# Side-chain replacements in a minibinder against a DUF5615 protein

The target was a bacterial DUF5615 domain-containing protein.

Target sequence: MRILLDENFPVDFAKLLVGDEVTTLHVHNLGWSGIKNGELLRRASRVCEVFVTLDRNLEFQQNTKVLPFGVVVLCARSNRIADLTPYIHSLLEAANRVAPGQIETVRV

Starting minibinder sequence: QLKAEAERLLKEAAKAVSEFIKRYPGNKRDAKVLTFLLEEAIEEKDLGKKISIANTILDMAAKITKRLDQ

Predicted starting complex, target first:
Amino acid sequence: MRILLDENFPVDFAKLLVGDEVTTLHVHNLGWSGIKNGELLRRASRVCEVFVTLDRNLEFQQNTKVLPFGVVVLCARSNRIADLTPYIHSLLEAANRVAPGQIETVRV
Amino acid sequence: QLKAEAERLLKEAAKAVSEFIKRYPGNKRDAKVLTFLLEEAIEEKDLGKKISIANTILDMAAKITKRLDQ
Repeated sequence: MRILLDENFPVDFAKLLVGDEVTTLHVHNLGWSGIKNGELLRRASRVCEVFVTLDRNLEFQQNTKVLPFGVVVLCARSNRIADLTPYIHSLLEAANRVAPGQIETVRV
Repeated sequence: QLKAEAERLLKEAAKAVSEFIKRYPGNKRDAKVLTFLLEEAIEEKDLGKKISIANTILDMAAKITKRLDQ
């Protein structure tokens, strides 16, 4: 399973998302920082099964139901590592179950 | 020099993708992703971004190979 983290995550957070069949990509490491959501989601369809974001408004701005990948939205307090690490287990569980065109919201 | 490093890493990434496809001809999903990223790295004009994409290709190919060889 390939996960793509949006640019608002710290790059080092990708290293904490480990699993037997998990490969984690980051928008920054692909040279995609600053690309707007429409173009970003089109590029994401080429590289991932799951897109992970902090943007709770994505589904109201984009037609997510037609996406060939699943979306996980983290409702974290901030993008600091300390605020993200409590979500790792729930993020990975949501990523494993989310279907293409579906959104899973993760809260703690 | 940054240009020489980018050219070296791009050559390494291209070789890694070619070897992956040859070794795992049935793994078309991963091959498509690696090939797409290689095309992106070739077309990228910013040398820092080109290096970052090339390193991502190399890391991804190595991780997938390690998992498939188990």

All structures and outcomes described here were predicted by computation, and none was measured in an experiment.

## Variant 1: V33L

Val33, in helix 2 of the binder, rested against target Arg2 and Val47. When it was replaced with leucine, predicted affinity fell, and the starting design remained the parent sequence.

Leu33 reached the same partners, but binder Leu37 and Thr56 lost contact with target Leu30, and binder Glu40 lost its salt bridge to target Arg43. The longer side chain probably crowded its site and disturbed the neighbouring fit.

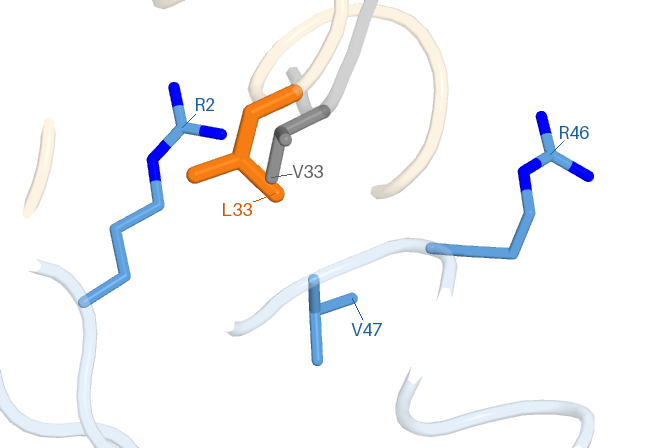
V33L, with the old side chain in gray, the new one in orange, and target Arg2, Arg46 and Val47 in blue. These views use one predicted model apiece and draw its polar contacts as dashes; a bond that most other predictions lack is treated as absent in the text.

## Variant 2: I64V

Binder Ile64, in helix 3, had no consistent contact with the target and was shortened to valine. The modelled interface improved, making this variant the parent sequence.

Val64 only grazed target Thr23, but binder Met60, one helical turn away, now packed against that threonine. Removing a carbon may have let this part of the helix settle against the target strand.

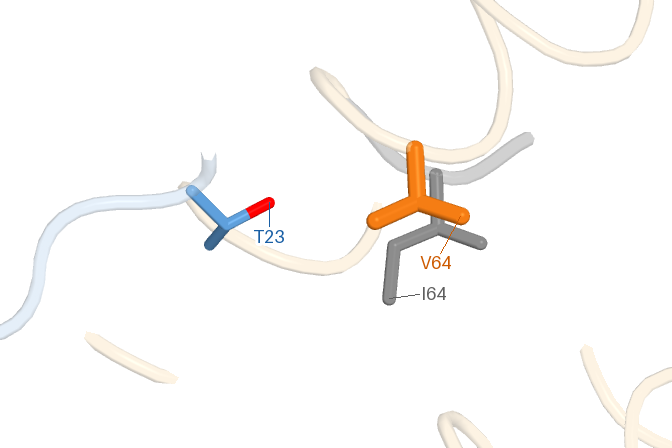
I64V beside target Thr23.

## Variant 3: D30L

Leucine replaced binder Asp30, a helix 2 residue that formed a salt bridge with target Arg2. Predicted binding was weaker, so the aspartate was retained.

The leucine made only marginal contact with Arg2, while binder Met60 gained packing against target Leu25. That added nonpolar contact apparently could not make up for the lost charge pair.

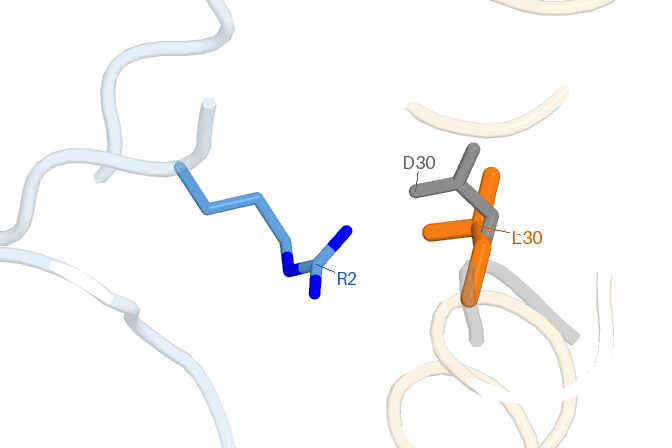
D30L beside target Arg2.

## Variant 4: R29S, S52A and T56S

Binder Arg29 and Thr56 became serines, and Ser52 became alanine. Arg29, in helix 2, had formed a salt bridge with target Glu49 while lying near the positive charge of target Arg2. In helix 3, Ser52 and Thr56 had hydrogen-bonded to the backbone of target Asn29 and touched target Asn29 and Leu30, respectively. Predicted affinity rose, and all three replacements were carried forward.

Ser29 hydrogen-bonded to Arg2. Ala52 kept only its packing, and Ser56 only its hydrogen bond. Relief of repulsion between the arginines was a plausible cause, although this variant could not separate the three effects.

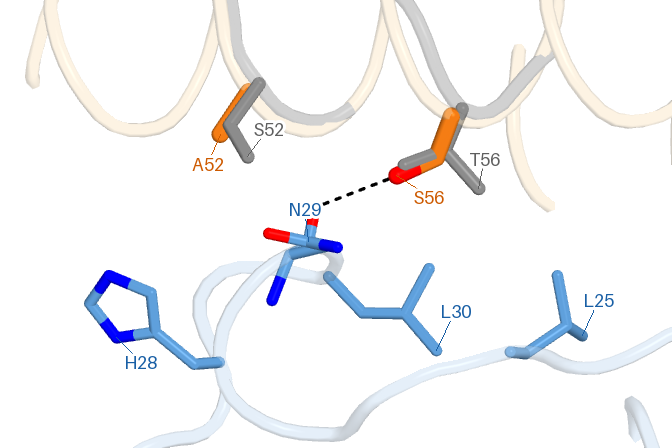
T56S and S52A with target Leu25, His28, Asn29 and Leu30.

## Variant 5: F36S

The ring of binder Phe36, in helix 2, lay against target Trp32, Arg46 and Val47. With serine in its place, predicted affinity fell sharply, and the variant was set aside.

Ser36 scarcely reached Arg46. Binder Glu40 gained a hydrogen bond to Trp32 and a salt bridge to Arg46, and binder Met60 met target Leu25. These additions seemed a poor substitute for the broad surface that an aromatic ring could bury.

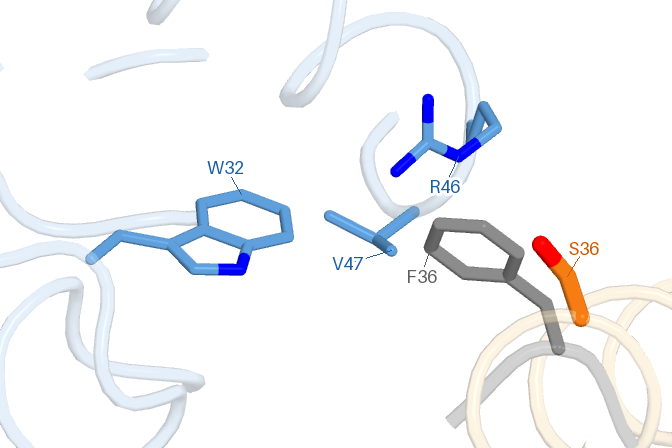
F36S with target Trp32, Arg46 and Val47.

## Variant 6: S29R

Binder Ser29, hydrogen-bonded to target Arg2, was changed back to arginine. The modelled interface deteriorated greatly, and serine stayed.

Arg29 recovered its salt bridge with target Glu49 but again placed a positive charge beside Arg2. This reversal isolated one replacement from variant 4 and suggested that the repulsion, together with the lost hydrogen bond, outweighed the salt bridge.

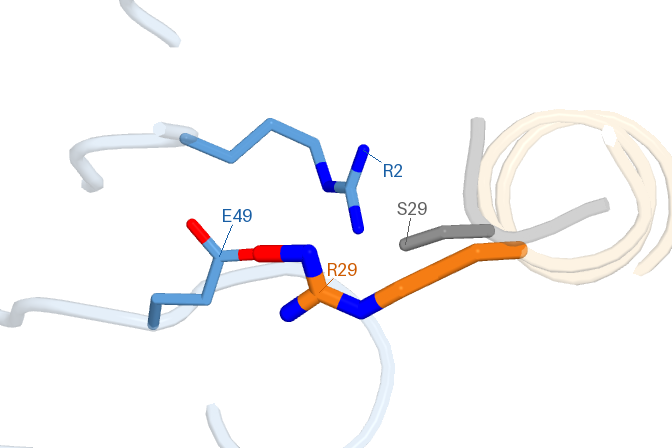
S29R with target Arg2 and Glu49.

## Variant 7: L37P and K49T

Proline replaced binder Leu37, which touched target Leu30 from helix 2, and threonine replaced binder Lys49, which touched target Gly31 from helix 3. Predicted binding was far weaker, and neither replacement was kept.

The binder could no longer be placed reliably on the target. Proline lacks the backbone amide hydrogen used in helical hydrogen bonding, so distortion of helix 2 was a likely cause, though L37P was not tested alone.

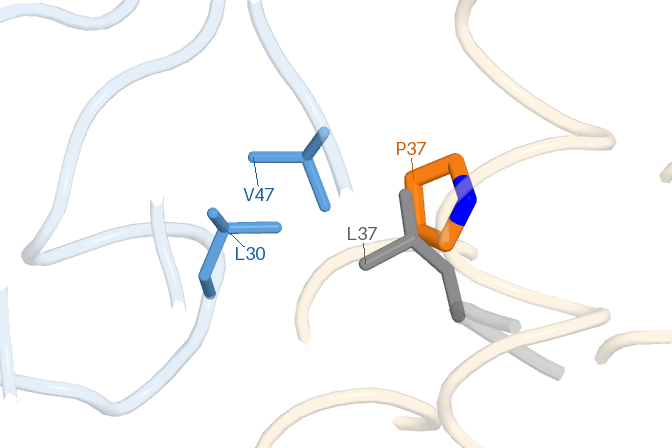
L37P with target Leu30 and Val47.

## Variant 8: A52S and T65S

Serine replaced both binder Ala52, which lay against target Asn29, and binder Thr65, a helix 3 residue with no lasting target contact. Predicted binding was stronger, and this variant became the parent sequence.

Ser52 kept the packing and regained its hydrogen bond to the Asn29 backbone, whereas Ser65 still had no regular partner. The restored bond offered the simplest explanation, but an indirect contribution from T65S could not be excluded.

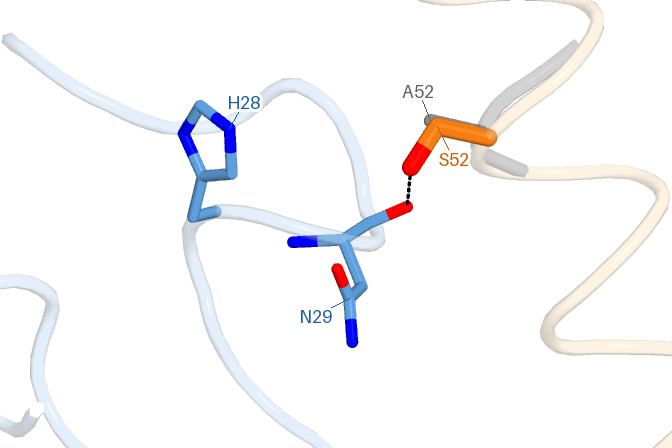
A52S with target His28 and Asn29.

## Variant 9: S29W, V33W and I53L

Tryptophans replaced binder Ser29 and Val33, both in contact with target Arg2, the valine also with target Val47. Leucine replaced binder Ile53 of helix 3, which touched target Leu30 and shared a backbone hydrogen bond with target Asn29. Predicted affinity fell steeply, leaving the parent sequence unchanged.

No dependable bound arrangement emerged. Two bulky rings near Arg2 probably overfilled a region where even Leu33 had been unfavorable, although the share due to I53L was unknown.

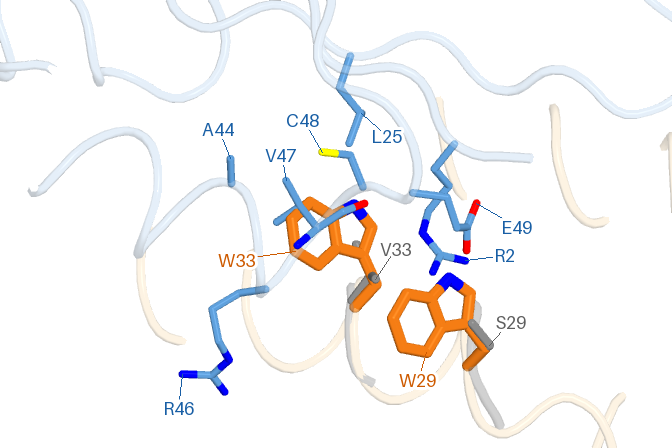
V33W and S29W laid onto the parent sequence's pose, with target residues including Arg2, Leu25, Val47 and Glu49.

## Variant 10: S29Q, D30Y and V64N

Binder Ser29 and Asp30, the polar partners of target Arg2, became glutamine and tyrosine. Binder Val64, in light contact with target Thr23, became asparagine. The combination gave much weaker predicted binding and was dropped.

The binder's position was too uncertain for contacts to be assigned. Loss of the Asp30 charge may have contributed, as in variant 3, but the other replacements could also have mattered.

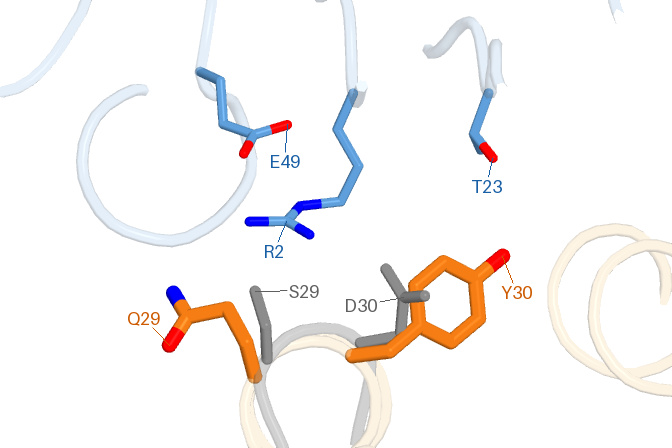
D30Y and S29Q with target Arg2, Thr23 and Glu49.

## Variant 11: V33Q, E40Y and I53L

In the binder, Val33 became glutamine, Glu40 tyrosine and Ile53 leucine. Val33 had touched target Arg2 and Val47, Glu40 of helix 2 had paired with target Arg43, and Ile53 had met target Asn29 and Leu30. A large fall in predicted affinity followed, and the parent sequence stood.

The prediction gave no trustworthy placement. Putting a longer, polar side chain at position 33 while removing a salt bridge could have undermined helix 2's fit, but no single replacement could be blamed.

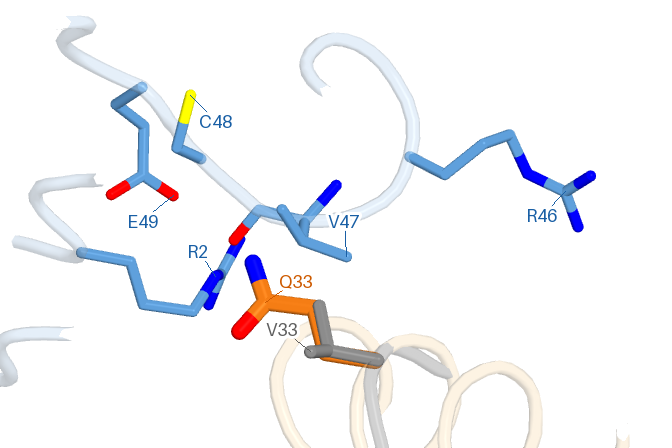
V33Q laid onto the parent sequence's pose, with target Arg2, Arg46, Val47, Cys48 and Glu49.

## Variant 12: M60Q

Binder Met60, which leaned on target Thr23, was exchanged for glutamine. The modelled interface deteriorated, so methionine was kept.

Gln60 hydrogen-bonded to Thr23 and packed against both it and target Leu25, while binder Arg67 lost its hydrogen bond to the backbone of target Asp20. Removing water from a polar amide may have cost more than the new contacts returned.

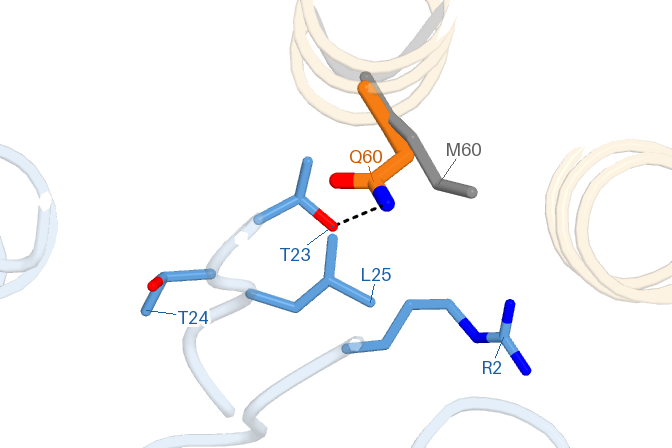
M60Q with target Arg2, Thr23, Thr24 and Leu25.

## Variant 13: E40M and S52Y

Methionine replaced binder Glu40, the salt-bridge partner of target Arg43, and tyrosine replaced binder Ser52, which bonded to the backbone of target Asn29. Predicted binding became far weaker, and both were discarded.

The binder shifted. Met40 lay against target Leu30 and Trp32, and Tyr52 touched Asn29 while bonding to the backbone of target His26. Binder Met60 and Lys63 also gained contacts, but binder Ser29, Phe36 and Leu37 lost theirs with target Arg2, Trp32 and Leu30, respectively. Together, the replacements appeared to pull helix 2 from its preferred seat.

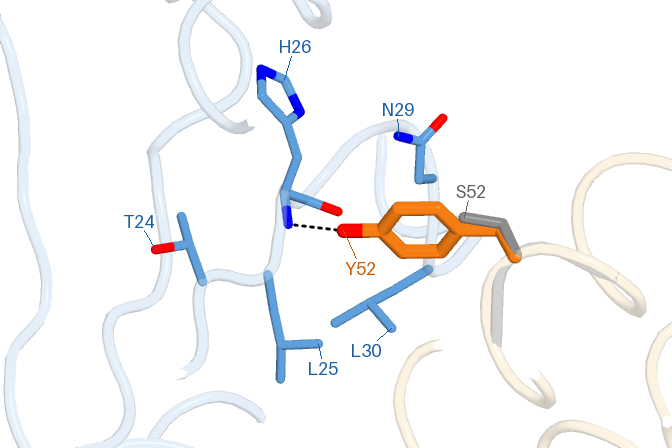
S52Y, with the parent binder laid onto the new pose, near target Thr24, Leu25, His26, Asn29 and Leu30.

## Variant 14: K49T, S52L and R67Y

Along binder helix 3, Lys49 became threonine, Ser52 leucine and Arg67 tyrosine. The first two had contacted target Gly31 and Asn29, respectively. Arg67 had packed against target Asp20 and Glu21 and hydrogen-bonded to target Thr23 and the Asp20 backbone. Predicted affinity was essentially unchanged, and the parent sequence was retained.

Thr49 only brushed Gly31, Leu52 lay against target His28 and Asn29, and Tyr67 kept contact with Glu21. Binder Met60 also reached target Arg2. New packing may have balanced the lost hydrogen bonds.

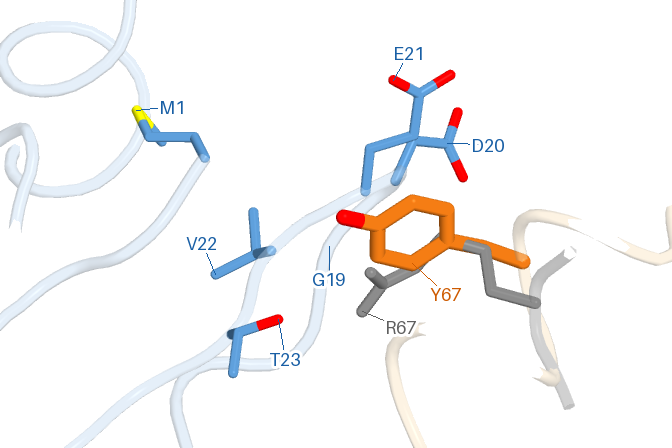
R67Y with target residues including Asp20, Glu21 and Thr23.

## Variant 15: D30Y and F36N

Tyrosine replaced binder Asp30, which paired with target Arg2, and asparagine replaced binder Phe36, which covered target Trp32, Arg46 and Val47. Predicted affinity fell heavily, and the variant was not carried forward.

No well-defined complex was obtained. Each position had already proved sensitive on its own, so the combined loss of salt bridge and aromatic packing was a reasonable explanation.

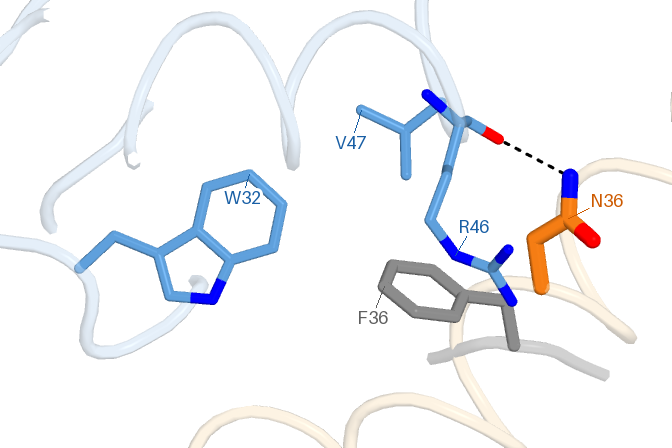
F36N with target Trp32, Arg46 and Val47.

## Variant 16: D30T and M60H

Binder Asp30, salt-bridged to target Arg2, became threonine, and binder Met60, next to target Thr23, became histidine. The modelled interface deteriorated severely, and the parent sequence was kept.

Both new residues hydrogen-bonded to Arg2, and His60 packed against target Arg2, Thr23 and Leu25. Neutral hydrogen bonds probably could not replace the charge pair, and a polar residue at position 60 may have added a penalty. The two effects were not separated.

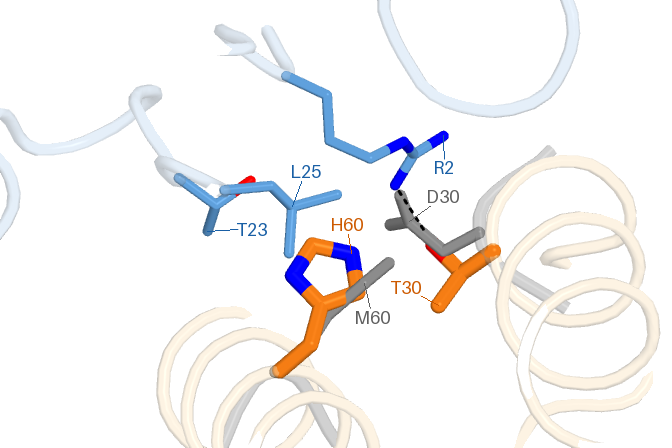
M60H and D30T with target Arg2, Thr23 and Leu25.

## Variant 17: S52R, S56T and R67A

Binder Ser52 and Ser56, both bonded to the backbone of target Asn29, became arginine and threonine. Alanine replaced binder Arg67, which reached target Asp20, Glu21 and Thr23. Predicted binding stayed about level, and the replacements were not adopted.

Arg52 hydrogen-bonded to the backbone and side chain of target His28 and packed against His28 and Asn29. Thr56 kept its hydrogen bond and touched target Leu30, while Ala67 had no persistent contact. Either the gains offset the losses, or Arg67 contributed less than its contacts suggested.

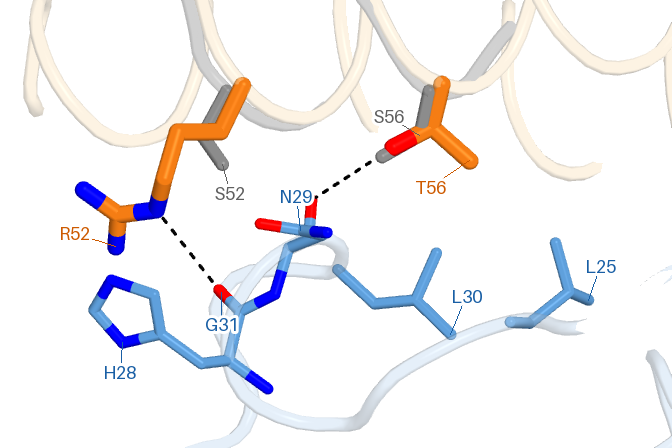
S52R and S56T with target Leu25, His28, Asn29, Leu30 and Gly31.

## Variant 18: K49L

Binder Lys49, lying against Gly31 in a target loop, was replaced with leucine. Predicted affinity fell, and lysine remained.

Leu49 still touched Gly31, while binder Arg67, far along the same helix, lost its hydrogen bond and packing with target Asp20. Because other variants had tolerated losing Arg67, these contacts did not clearly explain the result.

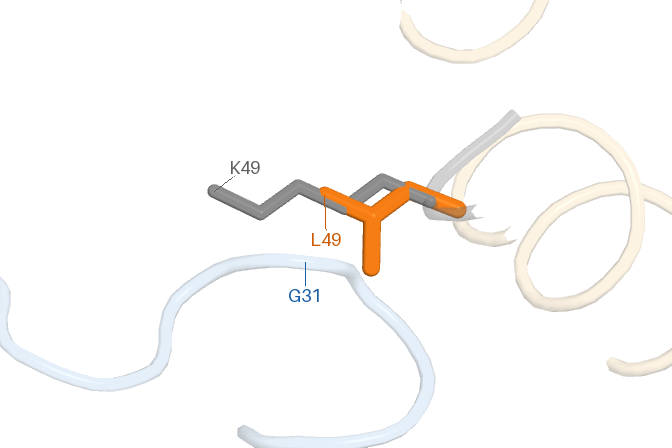
K49L beside target Gly31.

## The design carrying R29S, T56S, I64V and T65S

Variant 8 was the best overall, with a confidently modelled interface and far stronger predicted binding than the starting design. Binder position 52 had returned to its original serine.

Final sequence: QLKAEAERLLKEAAKAVSEFIKRYPGNKSDAKVLTFLLEEAIEEKDLGKKISIANSILDMAAKVSKRLDQ

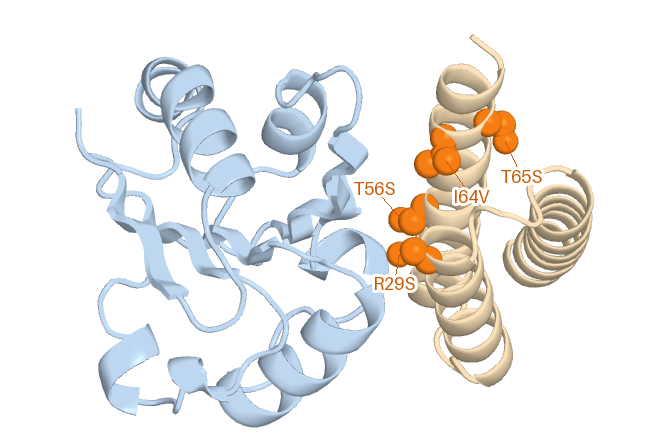
The final complex, with the target in pale blue, the binder in pale orange, and the side chains that differed from the start as orange spheres.

## What the predictions favored

The clearest preferences lay in binder helix 2. Around target Arg2, the predictions favored a small polar residue at binder position 29, a negative charge at 30 and a compact valine at 33. They also favored the aromatic ring of Phe36 against target Trp32, Arg46 and Val47. Binder Leu37 supplied nonpolar packing with target Leu30, and binder Glu40 an acidic partner for target Arg43, though neither was varied alone.

In helix 3, the predictions preferred methionine to glutamine at 60 and valine to isoleucine at 64, both near target Thr23, and lysine to leucine at 49. Ile53 packed against target Leu30, while the small hydroxyl side chains at 52 and 56 bonded to the backbone of target Asn29. Positions 52, 56 and 67 accepted alternatives in some combinations.

The changes to avoid, according to the predictions, were a positive charge or added bulk beside target Arg2, loss of the binder's Asp30 charge or Phe36 ring, and probably proline within helix 2. Extra contacts elsewhere did not compensate for losing that charge or that ring.